# Side-chain changes in a minibinder against the ribonuclease VapC

The surface of the ribonuclease VapC covered by the binder was formed mainly by helices and the loops beside them, with a hydrophobic centre and charged residues at its edges. The starting design, a 64-residue minibinder, laid its first helix across this surface, with some support from its second.

Target sequence: MSYLLDTNVVSELRKPEHRADPGVRAWIASRAPSDLHLSVLTIMEIEIGIGRLGRRDSLQAARLRAWLNDVVLTVFAGRILPLDLAVARRAAQLHVPDPRPERDAMIAATASVHGLTVVTRNVKDFDPLHVAIIDPWTTHERR

Starting binder sequence: EKLTEEEAKELRQEIKMIVFLFYEKISNSPEHSKLRKEVKELIDNKDSAEELRELLKKFKKYIE

The predicted pose of the binder on its target:
Amino acid sequence: MSYLLDTNVVSELRKPEHRADPGVRAWIASRAPSDLHLSVLTIMEIEIGIGRLGRRDSLQAARLRAWLNDVVLTVFAGRILPLDLAVARRAAQLHVPDPRPERDAMIAATASVHGLTVVTRNVKDFDPLHVAIIDPWTTHERR
Amino acid sequence: EKLTEEEAKELRQEIKMIVFLFYEKISNSPEHSKLRKEVKELIDNKDSAEELRELLKKFKKYIE
Repeated sequence: MSYLLDTNVVSELRKPEHRADPGVRAWIASRAPSDLHLSVLTIMEIEIGIGRLGRRDSLQAARLRAWLNDVVLTVFAGRILPLDLAVARRAAQLHVPDPRPERDAMIAATASVHGLTVVTRNVKDFDPLHVAIIDPWTTHERR
Repeated sequence: EKLTEEEAKELRQEIKMIVFLFYEKISNSPEHSKLRKEVKELIDNKDSAEELRELLKKFKKYIE
């Protein structure tokens, strides 16, 4: 079983332990690393966040950039999926008959093309896109 | 004792995944400067087989 992690899942793992949902970390830790994928869109969203933070807190932005370059890009090397022609064509189909937020359609299309399950907090946003979804925040009992 | 290149690659991936999952906790450790150096060597693929086994044991403490 292979998975596509939405940006909110990756961001959760960067939080201090006392603020992060322990079920999300436990869920990911129980998977083989080779089963976990990212979209290049997630990389773009993280880069945008680093750039915005850099305007207010350059030291913390540098720490996030180090995390991205040294940890995220290294761990997921070979498993960061592009927004290529196949994905773009599949995403276009998801906009008909009803337009969808572009990022959600691109994530869902990436998952569809590669036979992946979308792992996200935003289940409602993906329900109408007809892809397999797992919400790691709600698959474990609340403490 | 000696790891094949493939075994070392797999072990590095396992340790990097632990670092990914627990980066905030590792970065705030009392041994922060030492752990940061060990993480850098891991990322640069400069670890020996003995160091990789020791790193795995060390970083597994953060899995709970």

No binding measurements enter this account; every structure and outcome was computed. Each variant was built from the best design so far, called the incumbent, and compared with it.

## Isoleucine in place of Met17

The Ile17 variant was predicted to bind less strongly than the starting design. Met17, on the binder's first helix, had rested against the target's Pro33 and Leu36, whereas the variant could not be placed reliably. Isoleucine is shorter and branches near the backbone, so it may have lacked methionine's flexible reach.

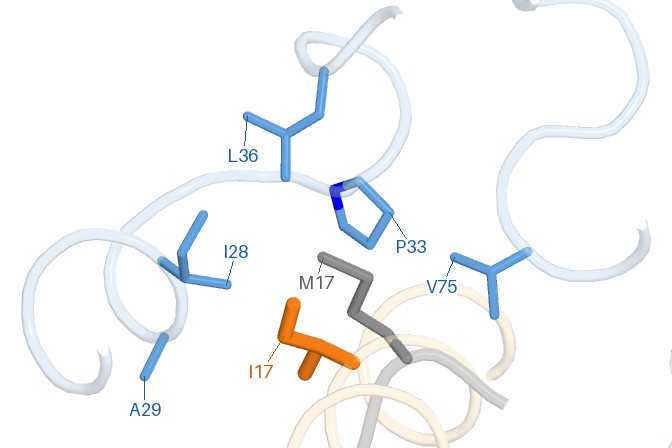
Isoleucine (orange) in place of Met17 (gray), with target residues in blue, including Pro33 and Leu36. Here and below, any dashes link polar atoms that lie close in one sampled model; the text goes by what most predictions agree on, which may be fewer bonds.

## Valine in place of Leu21

Carrying valine at position 21, the binder was expected to attach about as firmly, and the incumbent stayed. Valine no longer reached the target's Leu13, but it kept leucine's contacts with Arg25, Ile28 and Ala29 and the backbone hydrogen bond to Arg25. The Leu13 contact therefore seemed dispensable.

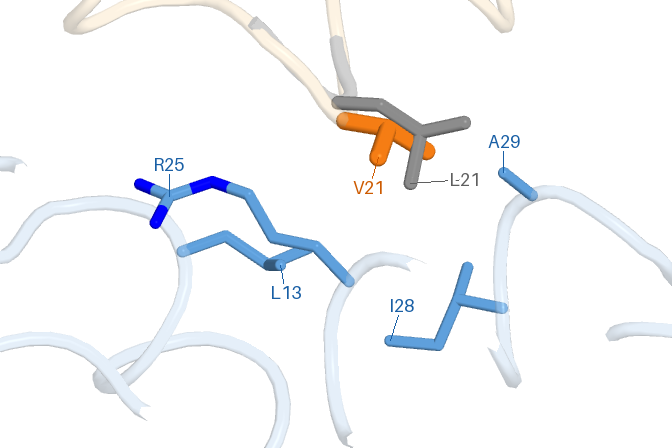
Valine in place of Leu21, with target Leu13, Arg25, Ile28 and Ala29.

## Leucine in place of Phe22

The Leu22 variant was modelled as associating less readily than the incumbent. Phe22 had lain against the target's Arg25, and without it no dependable binding arrangement emerged. An aromatic face can pair favourably with an arginine side chain, which leucine may have been unable to imitate.

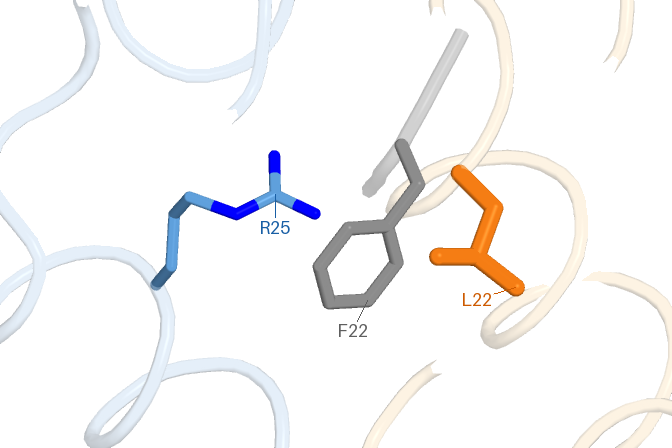
Leucine in place of Phe22, beside target Arg25.

## Aspartate in place of Tyr23 and arginine in place of Ile43

Introducing Asp23 and Arg43 brought a decline in predicted binding. Tyr23 had touched the target's Trp67 and Val71, while Ile43, on the binder's second helix, had met Asp70 and Thr74. The variant's position was uncertain. Both changes put charge where uncharged side chains had fitted, and either could have been responsible.

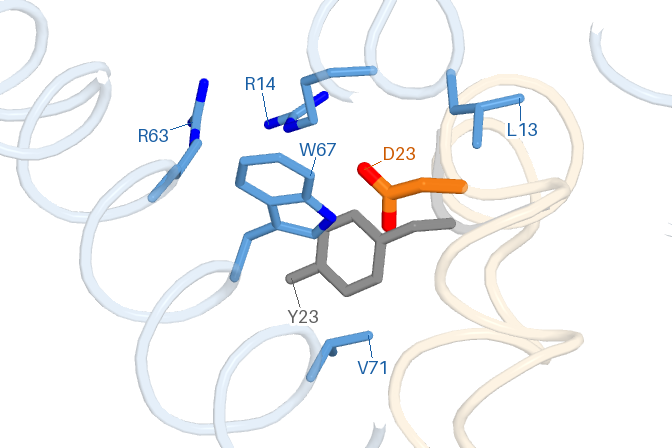
Aspartate in place of Tyr23, overlaid on the earlier design's pose, with target Trp67 and Val71.

## Asparagine in place of Leu21

Asparagine at position 21 appeared to compromise binding in the prediction, which gave no trustworthy complex. It resembles leucine in size but is polar, and its amide would probably have found few hydrogen-bonding partners among the target's Leu13, Ile28 and Ala29.

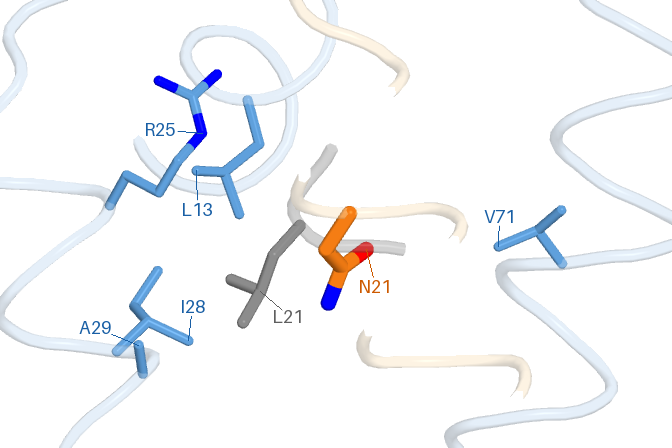
Asparagine in place of Leu21, overlaid on the earlier design's pose, with target Leu13, Arg25, Ile28 and Ala29.

## Phenylalanine in place of Leu21

The Phe21 variant seemed, as modelled, to bind less strongly than the incumbent, and its placement was unresolved. Since leucine and valine both fitted here, the ring may have been too bulky for the space beside the target's Arg25, Ile28 and Ala29.

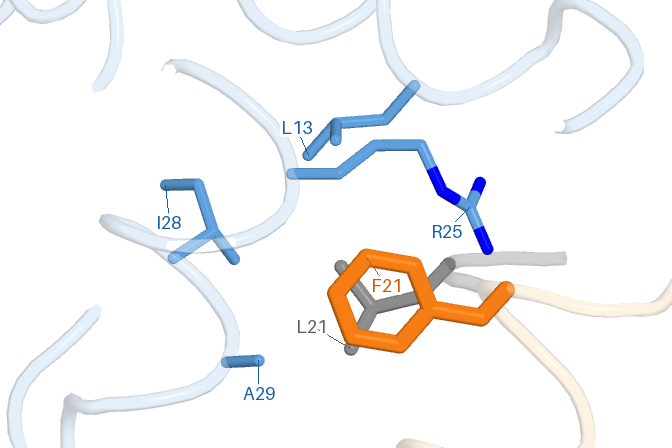
Phenylalanine in place of Leu21, with target Leu13, Arg25, Ile28 and Ala29.

## Alanine in place of Val19, tyrosine in place of Glu24 and asparagine in place of Lys25

The variant with Ala19, Tyr24 and Asn25 probably bound less strongly, by prediction. Val19 had contacted the target's Val71, Glu24 had rested on the loop residues Lys15 and Pro16, and Lys25 had formed a salt bridge with Glu17. No reliable complex was obtained, and the effects of trimming a hydrophobic side chain and removing both charges could not be separated.

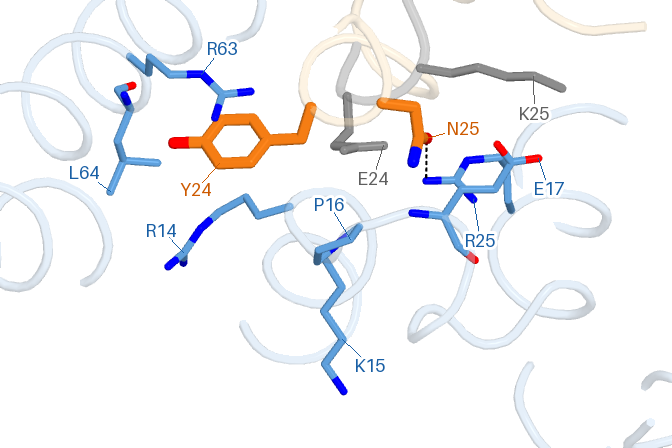
Tyrosine in place of Glu24 and asparagine in place of Lys25, with target Lys15, Pro16 and Glu17.

## Methionine in place of Lys25

With methionine at position 25, the binder was expected to attach less firmly, and it found no well-defined position. Methionine keeps much of lysine's length but none of its charge, which suggested that the salt bridge to the target's Glu17 helped to anchor this design.

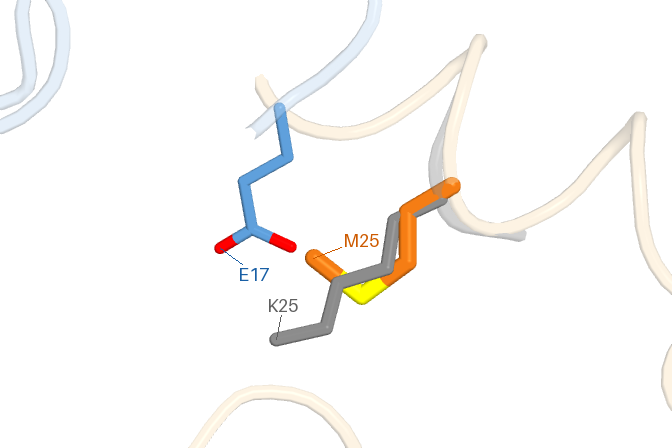
Methionine in place of Lys25, beside target Glu17.

## Alanine in place of Leu21 and tyrosine in place of Phe22

The variant with Ala21 and Tyr22 was predicted to associate about as readily as the incumbent and was not retained. Alanine kept the backbone hydrogen bond to the target's Arg25 and still touched Ile28 and Ala29, but gave up leucine's packing against Leu13 and Arg25. Tyr22 added Ala29 to its Arg25 contact and the binder's Phe20 reached Ile28, perhaps compensating.

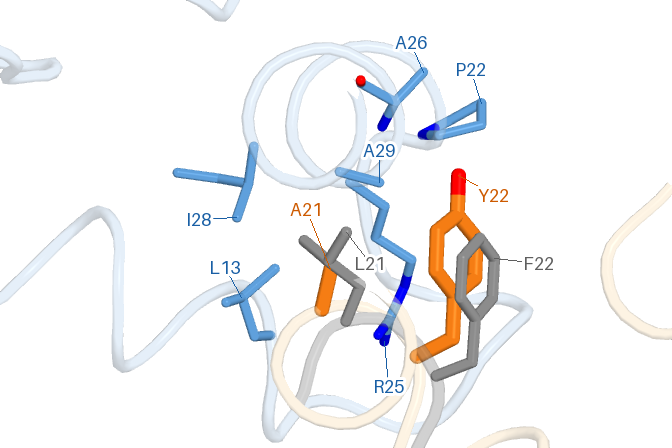
Alanine in place of Leu21 and tyrosine in place of Phe22, with target Arg25, Ile28 and Ala29.

## Glutamate in place of Leu21, aspartate in place of Glu24 and glycine in place of Lys25

Introducing Glu21, Asp24 and Gly25 lowered predicted binding and left the complex poorly defined. The changes put charge into a mostly hydrophobic site, shortened the side chain by the target's Pro16 and removed the partner of its Glu17. Glycine also tends to destabilise helices, so no single cause could be assigned.

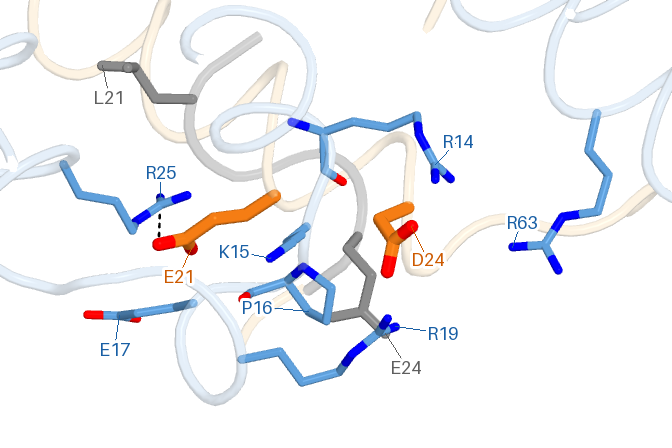
Glutamate in place of Leu21 and aspartate in place of Glu24, with target Lys15, Pro16 and Arg25.

## Leucine in place of Phe20

Leucine at position 20 appeared to boost computed binding, and this variant became the incumbent. Phe20 had sat among the target's Val10, Leu13, Val71, Val72, Val75 and Phe76; leucine retained only Leu13, Val75 and Phe76, and the binder shifted.

The binder's Gln13 gained a hydrogen bond to the backbone of the target's Ser34, and its Lys16 met Pro33, although it also approached the like charge of Arg79. Its Leu21 left the target's Leu13, and Phe22 drew away from Arg25. The smaller side chain may have let the helix seat better as a whole.

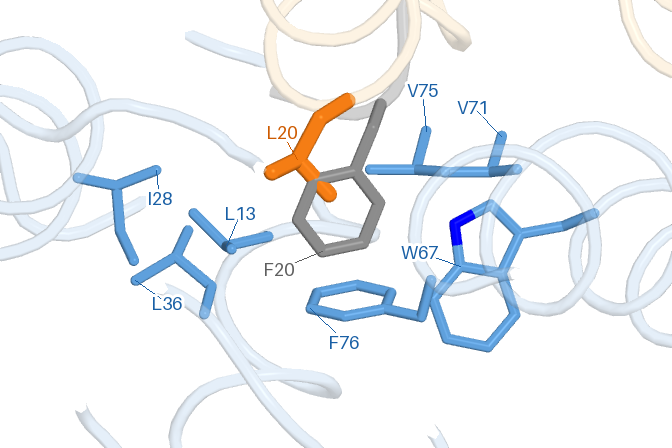
Leucine in place of Phe20, with target Leu13, Val71, Val75 and Phe76.

## Phenylalanine in place of Lys9, tyrosine in place of Phe22 and phenylalanine in place of Arg36

The variant with Phe9, Tyr22 and Phe36 seemed in the model to bind more strongly, and all three changes were carried forward. Phe9 rested on the target's Ser34, where lysine had made no lasting contact. Tyr22, like Phe22, only grazed Glu17 and Arg25. On the second helix, Phe36 lay against the target's Asp70, whose salt bridge passed from the binder's Arg36 to its Lys40.

The binder's Tyr23 lost its hydrogen bond and packing with Asp70, and Lys25 lost its salt bridge. The new aromatic contacts may have outweighed these losses, but no change was tested alone.

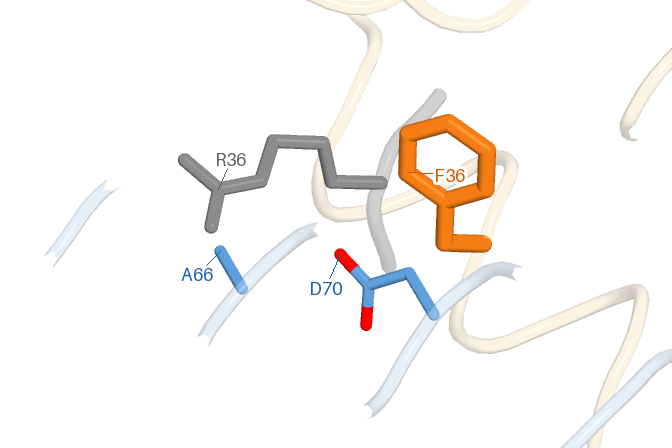
Phenylalanine in place of Arg36, with target Ala66 and Asp70.

## Isoleucine in place of Met17, alanine in place of Leu21 and glutamine in place of Glu24

The variant with Ile17, Ala21 and Gln24 probably bound far less strongly, according to the prediction. Ile17 kept methionine's contacts with the target's Ile28, Ala29 and Pro33, and Gln24 added Lys15 and Glu17 to Pro16. Ala21, however, touched only Ala29 and lost the backbone hydrogen bond to Arg25.

Elsewhere, the binder's Gln13 left Ser34 and its Val19 left Val75, although Leu20 and Tyr22 gained contacts. Shortening side chains on successive helical turns may have unseated the helix, though the changes could not be judged separately.

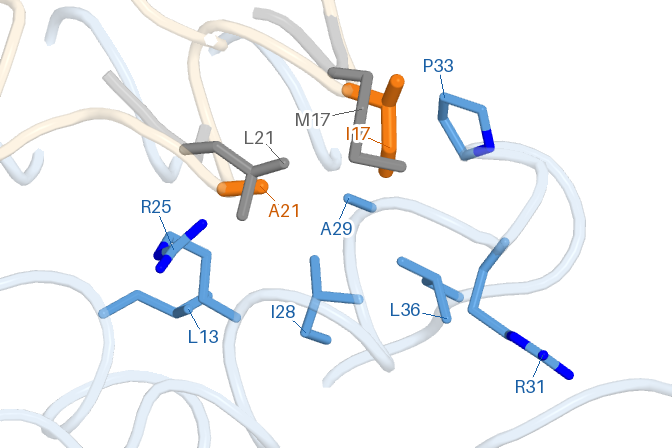
Isoleucine in place of Met17 and alanine in place of Leu21, with target Ile28, Ala29 and Pro33.

## Isoleucine in place of Phe36

Carrying isoleucine at position 36, the binder was expected to attach about as firmly, so Phe36 stayed. Isoleucine also lay against the target's Asp70, suggesting that a ring was unnecessary. The binder's Tyr23 regained its hydrogen bond to Asp70, and Lys25 its salt bridge to Glu17, without evident benefit.

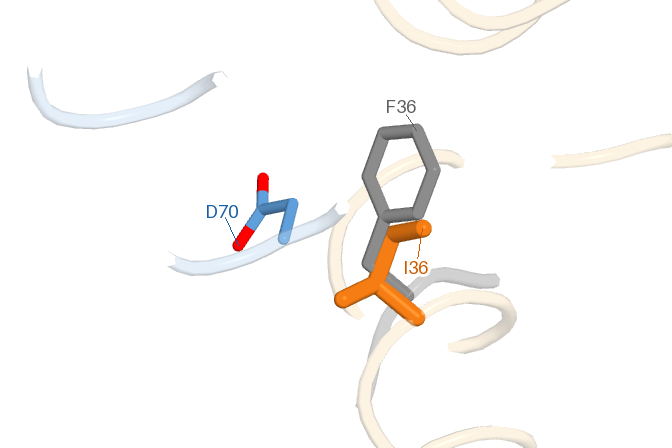
Isoleucine in place of Phe36, beside target Asp70.

## Phenylalanine in place of Tyr23, aspartate in place of Glu24 and methionine in place of Phe36

The variant with Phe23, Asp24 and Met36 was modelled as associating about as readily as the incumbent, which remained. Phe23 kept tyrosine's contacts with the target's Trp67 and Val71 and added Asp70, so the hydroxyl seemed inessential. Asp24 still met Pro16, Met36 still met Asp70, and the binder's Lys25 again paired with Glu17.

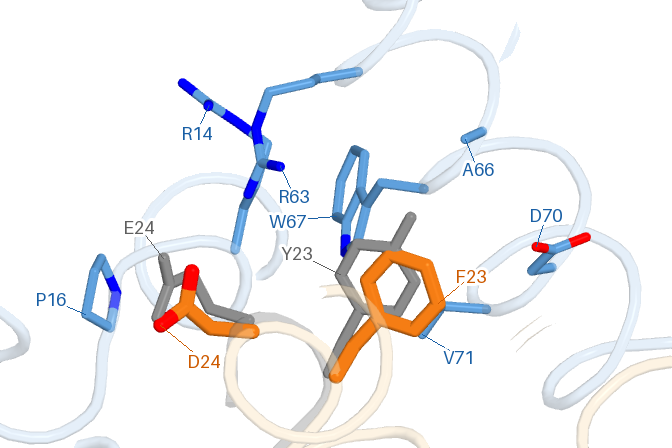
Phenylalanine in place of Tyr23 and aspartate in place of Glu24, with target Pro16, Trp67, Asp70 and Val71.

## Histidine in place of Tyr23 and aspartate in place of Glu24

Introducing His23 and Asp24 improved predicted binding, and both were kept. Histidine preserved the contacts with the target's Trp67 and Val71, lay against Arg14, and hydrogen-bonded to the backbone of Leu13 and Arg14. Asp24 stayed on Pro16. The binder's Leu20 met Val75, its Val39 reached Thr74, and Lys25 recovered its salt bridge.

Because Asp24 had also appeared in the preceding variant without a gain, histidine's compact, polar ring was the likelier cause, although it was never tested alone.

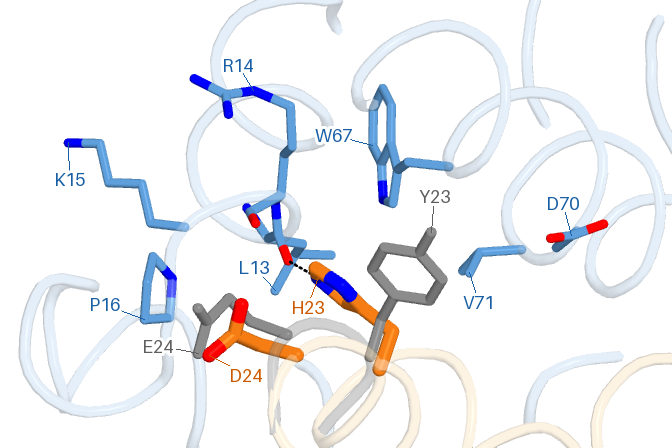
Histidine in place of Tyr23 and aspartate in place of Glu24, with target Leu13, Arg14, Pro16, Trp67 and Val71.

## The final design and the preferences of the target

This last variant was the best overall, with a confidently modelled interface and far better predicted binding than the start. It carried Phe9, Leu20, Tyr22, His23, Asp24 and Phe36.

Final binder sequence: EKLTEEEAFELRQEIKMIVLLYHDKISNSPEHSKLFKEVKELIDNKDSAEELRELLKKFKKYIE

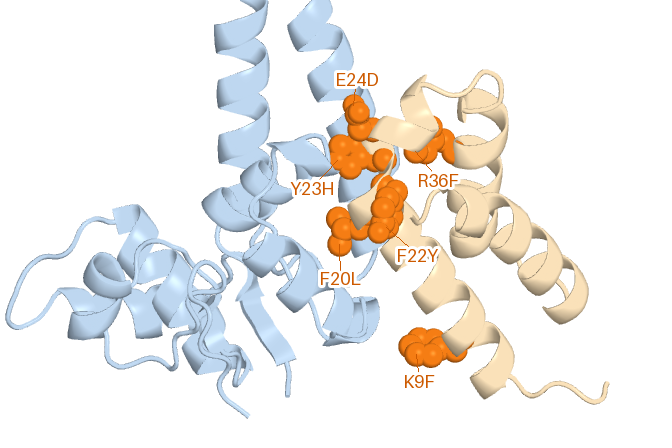
The final complex, with the target in pale blue, the binder in pale orange and side chains differing from the start as orange spheres.

The predictions favoured an aliphatic core on the binder's first helix: methionine at 17 by the target's Ile28, Ala29 and Pro33, leucine rather than phenylalanine at 20 against Leu13, Val75 and Phe76, and leucine or valine at 21. Beside it, they favoured a ring at 23 against Trp67 and Val71, apparently best as histidine, which could also bond to the target's backbone.

At the edges, the preferred designs had an aromatic residue at 22, an acidic one at 24 and lysine at 25, facing the target's Glu17. The binder's Phe9 and Gln13 covered Ser34, while its Lys40, Ile43 and a hydrophobic residue at 36 held the second helix against Asp70 and Thr74.

The predictions disfavoured isoleucine at 17, asparagine or phenylalanine at 21, leucine at 22 and methionine at 25. On the weaker evidence of combined changes, they also argued against charges at 21, 23 or 43, and against shortening 17 and 21 together.